The starting design was a nanobody against the nucleoside diphosphate kinase regulator of Burkholderiales, and it lay across the target's β-strands, using all three CDRs and part of its framework. Nothing was measured: every structure and every effect on binding is a model's prediction.

Target: MNHITNSFRVLNELDHVRIDRLLSRKGQAGDTLNELLDDADIVPPRQVPGDVVTMYTRVIVLDLADGAQRTLTLCYPEDADASAGFVSVLSPIGTALLGRRAGEETQWTTPTGAVQRLRIVELLFQPEASGDYTR

Starting nanobody: QVQLQESGGGLVQAGGSLRLSCKASGITLSRSVLTWYRQAPGKERELVALIDRGGNTYTVDSVKGRFTISRDNVQNTVYLEMNNLKPEDTAVYYCNAIAAPNGNSYWGQGTQVTVSS

The predicted pose of the binder on its target:
Amino acid sequence: MNHITNSFRVLNELDHVRIDRLLSRKGQAGDTLNELLDDADIVPPRQVPGDVVTMYTRVIVLDLADGAQRTLTLCYPEDADASAGFVSVLSPIGTALLGRRAGEETQWTTPTGAVQRLRIVELLFQPEASGDYTR
Amino acid sequence: QVQLQESGGGLVQAGGSLRLSCKASGITLSRSVLTWYRQAPGKERELVALIDRGGNTYTVDSVKGRFTISRDNVQNTVYLEMNNLKPEDTAVYYCNAIAAPNGNSYWGQGTQVTVSS
């Protein structure tokens, strides 16, 4: 299944509220994550599609430059742990993943101007699909 | 103990075809993301094709239209059908499985494919 990478993101209502609060506390201005929150489709947790990367989703990603696959868990900053594959939603890769679907590609530009691209291969665990609507 | 065993490699003339197989034991391939990688002498290992648990596939541009990944859940085997082979396809081909839900990764020992002009 091929997805257009510039489609709207999908967020559950709880994640939207929690991320919005997080950004308010950090005082960060005019960044990509704020724009994402403004543009996203917000749905009740029970209505989020099972292929959407939500907070605490475990996902296989494919680095399109070198073909390496990694298993990552999207998380809030207090749980970030690079050695365990827990990536903060505030990080470039976490922001690139949030609200996108399996089969989609996403990208971001590094400070040196390099474009980093990855494909979302498959979700291994999504809290909402497992009946956990409060993570 | 998970084991992945590749087979079907060999020497073939350019323009020919081969079918690689990777048979698994100790793991159920229907619950895994399956990938073929290859590594030519002196080069880094590169992804060739993958198939997810739902049957969706991704194939790199250099082999798109020539190589097809598929899975047989009854035989617990993943395949790579390779057509119109070229000398640049010469490599050791590796089978990889990433098991759900834990994300554990398993590798086969590889099978040699040599394409002569």

Numbering is sequential along each chain and follows no antibody scheme. The binder's V33, L47, L50, Y58 and I98 covered a hydrophobic patch formed by target I60, L62 and V121. Binder T35 and Y37 hydrogen-bonded to target Q69, and binder P101 made a backbone hydrogen bond to target R58. In CDR2, R53 formed a salt bridge with target E122.

## Variant 1: L50A and G103L

Combining L50A in CDR2 with G103L in CDR3 sent computed binding sharply down. Binder L50 had rested against target V121, while G103 only grazed target T71 and L124. The variant could not be placed reliably, so lost packing and added bulk were both possible causes. The starting design remained the reference, meaning the best design so far.

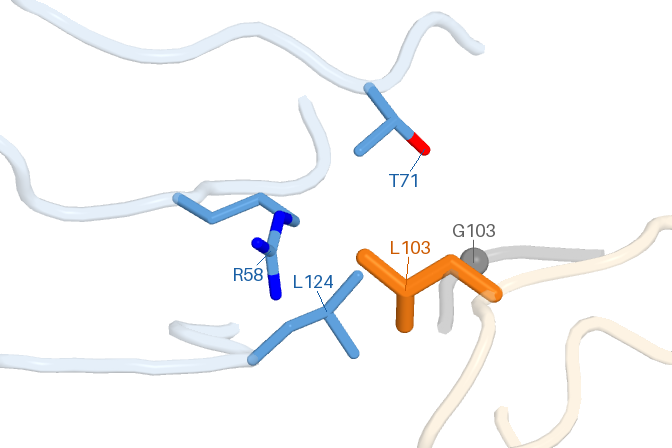
G103L overlaid on the reference pose, with the old residue in gray, the new in orange and target R58, T71 and L124 in blue. In every panel, a dashed line is a polar contact in that particular model; the text counts only contacts that most of the models share.

## Variant 2: D52T and G54L

With the CDR2 mutations D52T and G54L, the modelled interface improved. Binder D52 had held a negative charge near target E122, whereas the neutral threonine sat lightly against target V121 and E122. Binder position 54 went from a glancing contact to a backbone hydrogen bond with that glutamate. Relief of repulsion and the new bond may both have helped, and this variant became the reference.

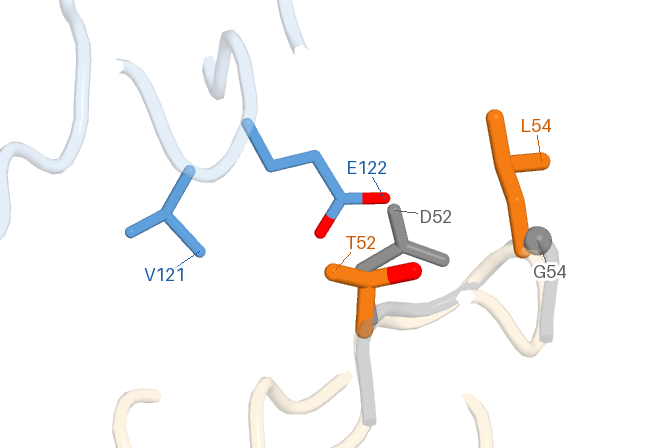
D52T and G54L beside target V121 and E122.

## Variant 3: A100M

Computed binding went down with A100M in CDR3, and the mutation was dropped. The alanine had just brushed target L124, and methionine packed against it. That added contact did not explain the loss, though fitting a long side chain into the loop may have carried a cost.

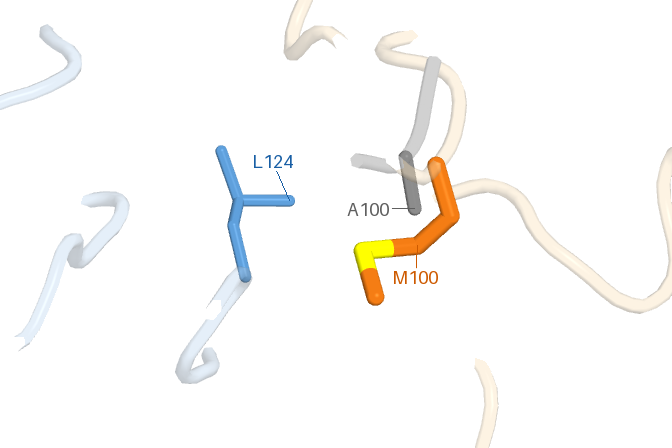
A100M beside target L124.

## Variant 4: G103T and S105H

G103T and S105H, both in CDR3, raised computed binding and were carried forward. Threonine packed against target T71, which glycine had scarcely reached, and histidine lightly touched target Q69, where serine had had no lasting partner. The pair seemed to extend the loop's hold on the target strand, though their shares could not be separated.

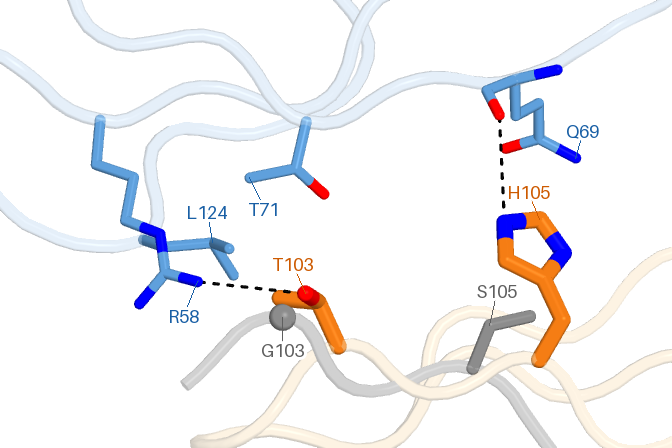
G103T and S105H with target R58, Q69, T71 and L124.

## Variant 5: T52G and Y58A

The modelled interface deteriorated badly when CDR2 received T52G and Y58A. In the reference, binder T52 by now packed against target V121 and E122, and binder Y58 against target L62, L64 and R119. No dependable pose emerged, plausibly because both mutations stripped away packing surface. Neither was kept.

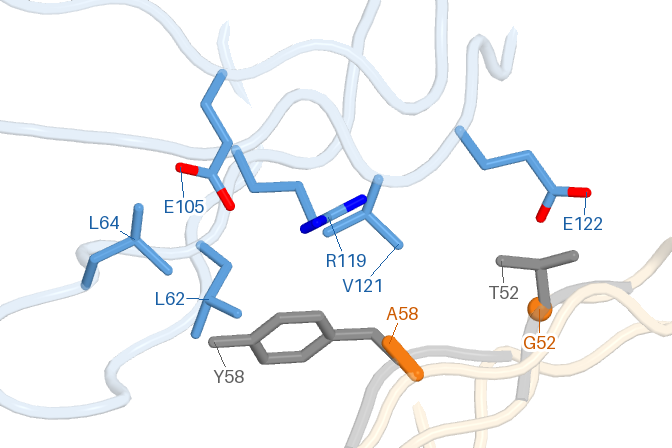
Y58A and T52G overlaid on the reference pose, near target L62, L64, R119, V121 and E122.

## Variant 6: L50R

On its own, L50R drove computed binding far down and was discarded. The CDR2 leucine had made a nonpolar contact with target V121, and with arginine the binder found no convincing position. A long, charged side chain probably could not be buried against this hydrophobic patch.

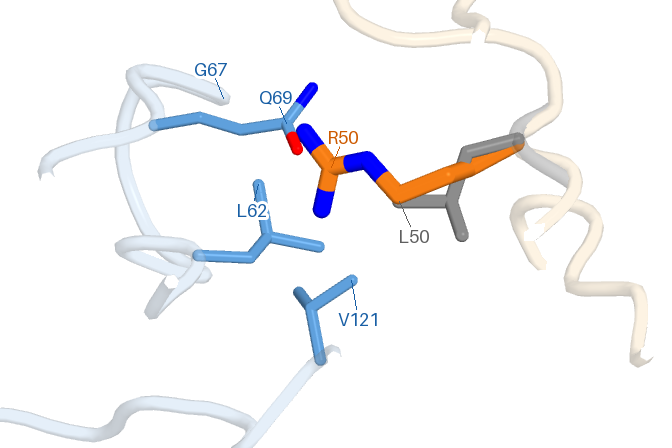
L50R overlaid on the reference pose, with target L62, G67, Q69 and V121.

## Variant 7: T52E and Y58L

Another CDR2 pair, T52E and Y58L, lowered computed binding steeply, leaving the reference unchanged. The variant's placement was uncertain, so only the old contacts offered clues. Glutamate would have restored a negative charge beside target E122, and leucine lacked the broad ring that had lain against target L62, L64 and R119.

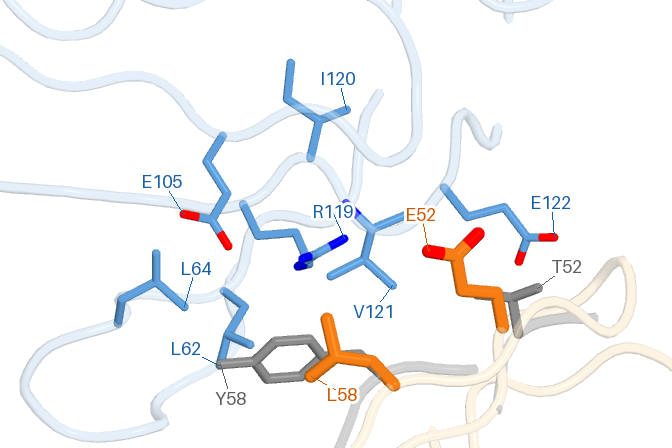
Y58L and T52E superposed on the reference pose, near target L62, L64, R119, V121 and E122.

## Variant 8: Y58W and I98H

Y58W in CDR2 came with I98H in CDR3, and the modelled interface deteriorated severely. Binder I98 had packed against target I60 and Q69, where a polar imidazole might fit poorly, and tryptophan may have been too large for the tyrosine's site by target L62. The pose was unreliable, neither mutation could be singled out, and both were dropped.

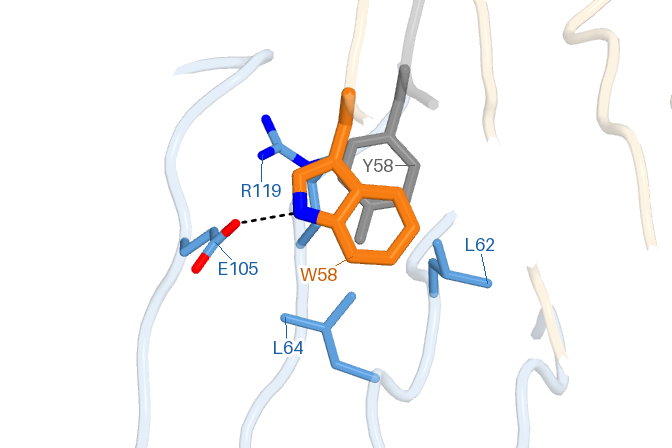
Y58W with target L62, L64, E105 and R119.

## Variant 9: T52R and T103G

Computed binding fell a long way with T52R in CDR2 and T103G in CDR3, so the reference stood. The threonines had packed against target V121 and E122 and against target T71, respectively, and the variant had no well-defined pose. Since earlier designs had docked with glycine at 103, arginine was the likelier culprit, perhaps too bulky despite a charge complementary to target E122.

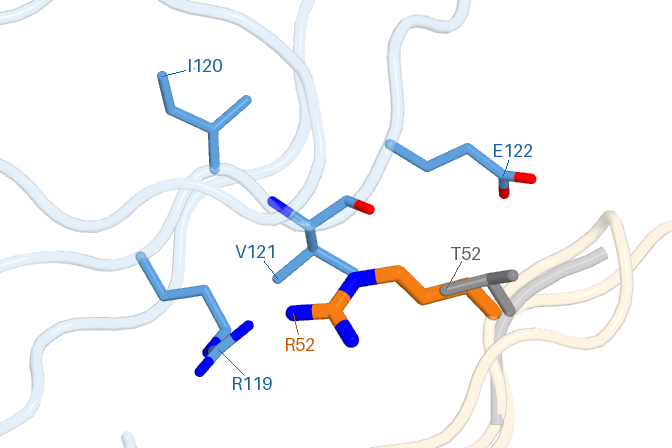
T52R overlaid on the reference pose, with target R119, I120, V121 and E122.

## Variant 10: R31F

R31F in CDR1 improved the modelled interface and joined the reference. Neither arginine nor phenylalanine made steady contact with the target, but binder T52 gained a hydrogen bond to target E122. The effect was presumably indirect, perhaps a small adjustment of the neighbouring loops.

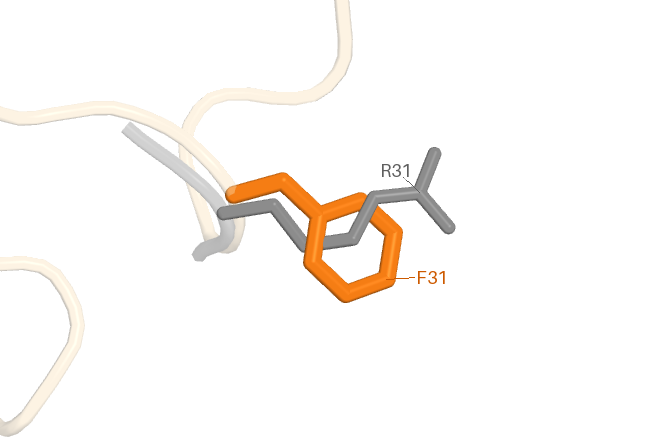
R31F, with no target residue close enough to be drawn.

## Variant 11: L54K and H105G

Pairing L54K in CDR2 with H105G in CDR3 brought computed binding down heavily, and neither was retained. Binder H105 had by now settled against target Q69 and hydrogen-bonded to its backbone, and glycine lost both contacts. Lysine only skimmed target E122, forming no salt bridge, and the hydrogen bonds to that glutamate from binder T52 and the backbone at 54 disappeared. Losses at either site could have accounted for the fall.

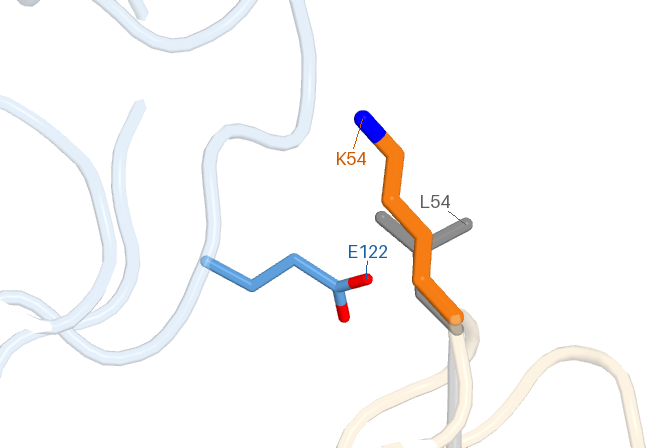
L54K beside target E122.

## Variant 12: L50P and R53Y

The CDR2 mutations L50P and R53Y made the modelled interface deteriorate greatly and were set aside. Binder L50 had covered target V121, while R53 had engaged target E122 and the backbone of L123. No trustworthy pose remained. Proline may have distorted the binder's strand, and tyrosine could not supply a salt bridge.

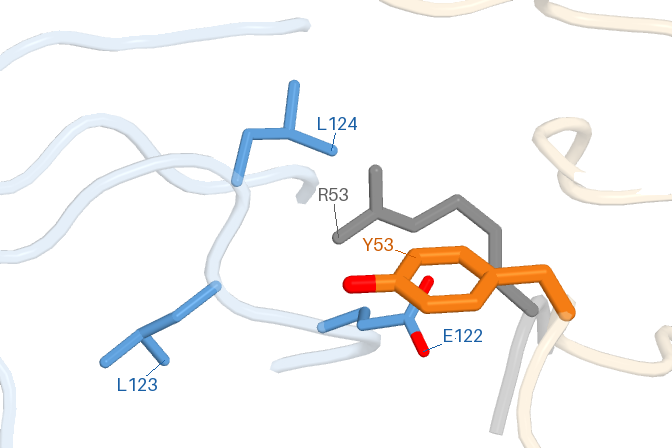
R53Y superposed on the reference pose, with target E122, L123 and L124.

## Variant 13: A100G

Computed binding went up with A100G in CDR3, giving a new reference. Neither residue contacted the target consistently, but binder T103 gained a hydrogen bond to target T71. Glycine may have let the loop settle more favorably, a reading consistent with the earlier loss on introducing methionine here.

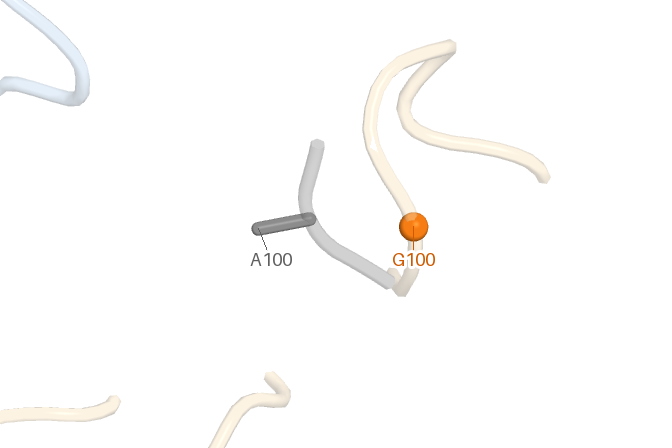
A100G, with no target residue near enough to be shown.

## Variant 14: R53Y

Tried alone, R53Y in CDR2 cut computed binding sharply and was rejected. Tyrosine still packed against target E122 and hydrogen-bonded to the backbone of target L123. However, the salt bridge was gone, as were the backbone hydrogen bonds from binder positions 53 and 54 to target E122. New packing of binder L54 against the glutamate apparently could not replace this polar network.

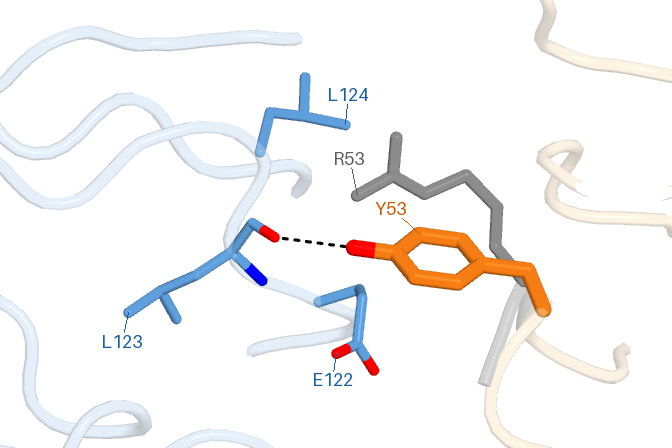
R53Y with target E122, L123 and L124.

## Variant 15: R53Y and T103S

When R53Y was combined with T103S in CDR3, the modelled interface again deteriorated severely, and the reference was kept. Serine preserved both the packing and the hydrogen bond with target T71. The tyrosine additionally reached target L124, and binder V33 and L54 gained packing against target V121 and E122, respectively. Yet the same salt bridge and backbone bonds were missing, so R53Y probably explained most of the loss.

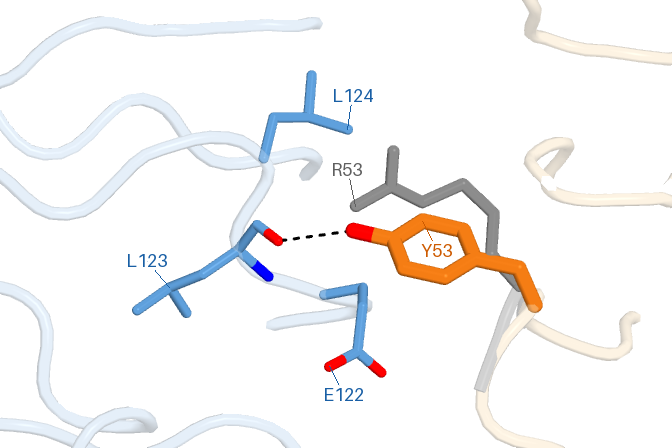
R53Y in this variant, beside target E122, L123 and L124.

## The resulting design

The best design was variant 13, carrying R31F, D52T, G54L, A100G, G103T and S105H. Its computed binding was far above that of the start, and its interface was predicted with confidence.

Final nanobody: QVQLQESGGGLVQAGGSLRLSCKASGITLSFSVLTWYRQAPGKERELVALITRLGNTYTVDSVKGRFTISRDNVQNTVYLEMNNLKPEDTAVYYCNAIAGPNTNHYWGQGTQVTVSS

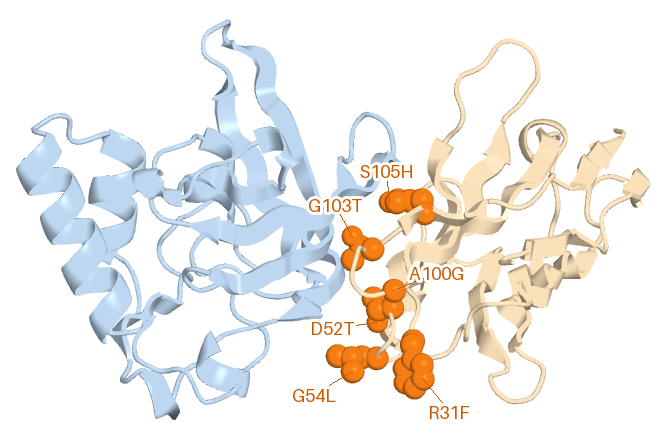
The whole final complex, with the target in pale blue, the binder in pale orange and side chains that differ from the start as orange spheres.

The predictions favored a binder that covered target I60, L62 and V121 with nonpolar side chains and surrounded them with hydrogen bonds. Binder L50, Y58 and I98 supplied that cover with V33 and L47, although Y58 and I98 were changed only in paired mutations and the latter two never. Target E122 was best met by arginine at binder position 53, a small neutral threonine at 52 and a backbone bond from 54. Along target Q69 and T71, the favored partners were polar: binder T35, Y37, H105 and T103. Glycine at binder position 100 and phenylalanine at 31 appeared to help indirectly.

The predictions argued most directly against arginine at binder position 50, methionine at 100 and trading R53 for tyrosine. Paired mutations also cautioned against charge or bulk at binder position 52, replacing Y58, and removing the H105 side chain. Extra packing did not make up for losing the polar network around target E122.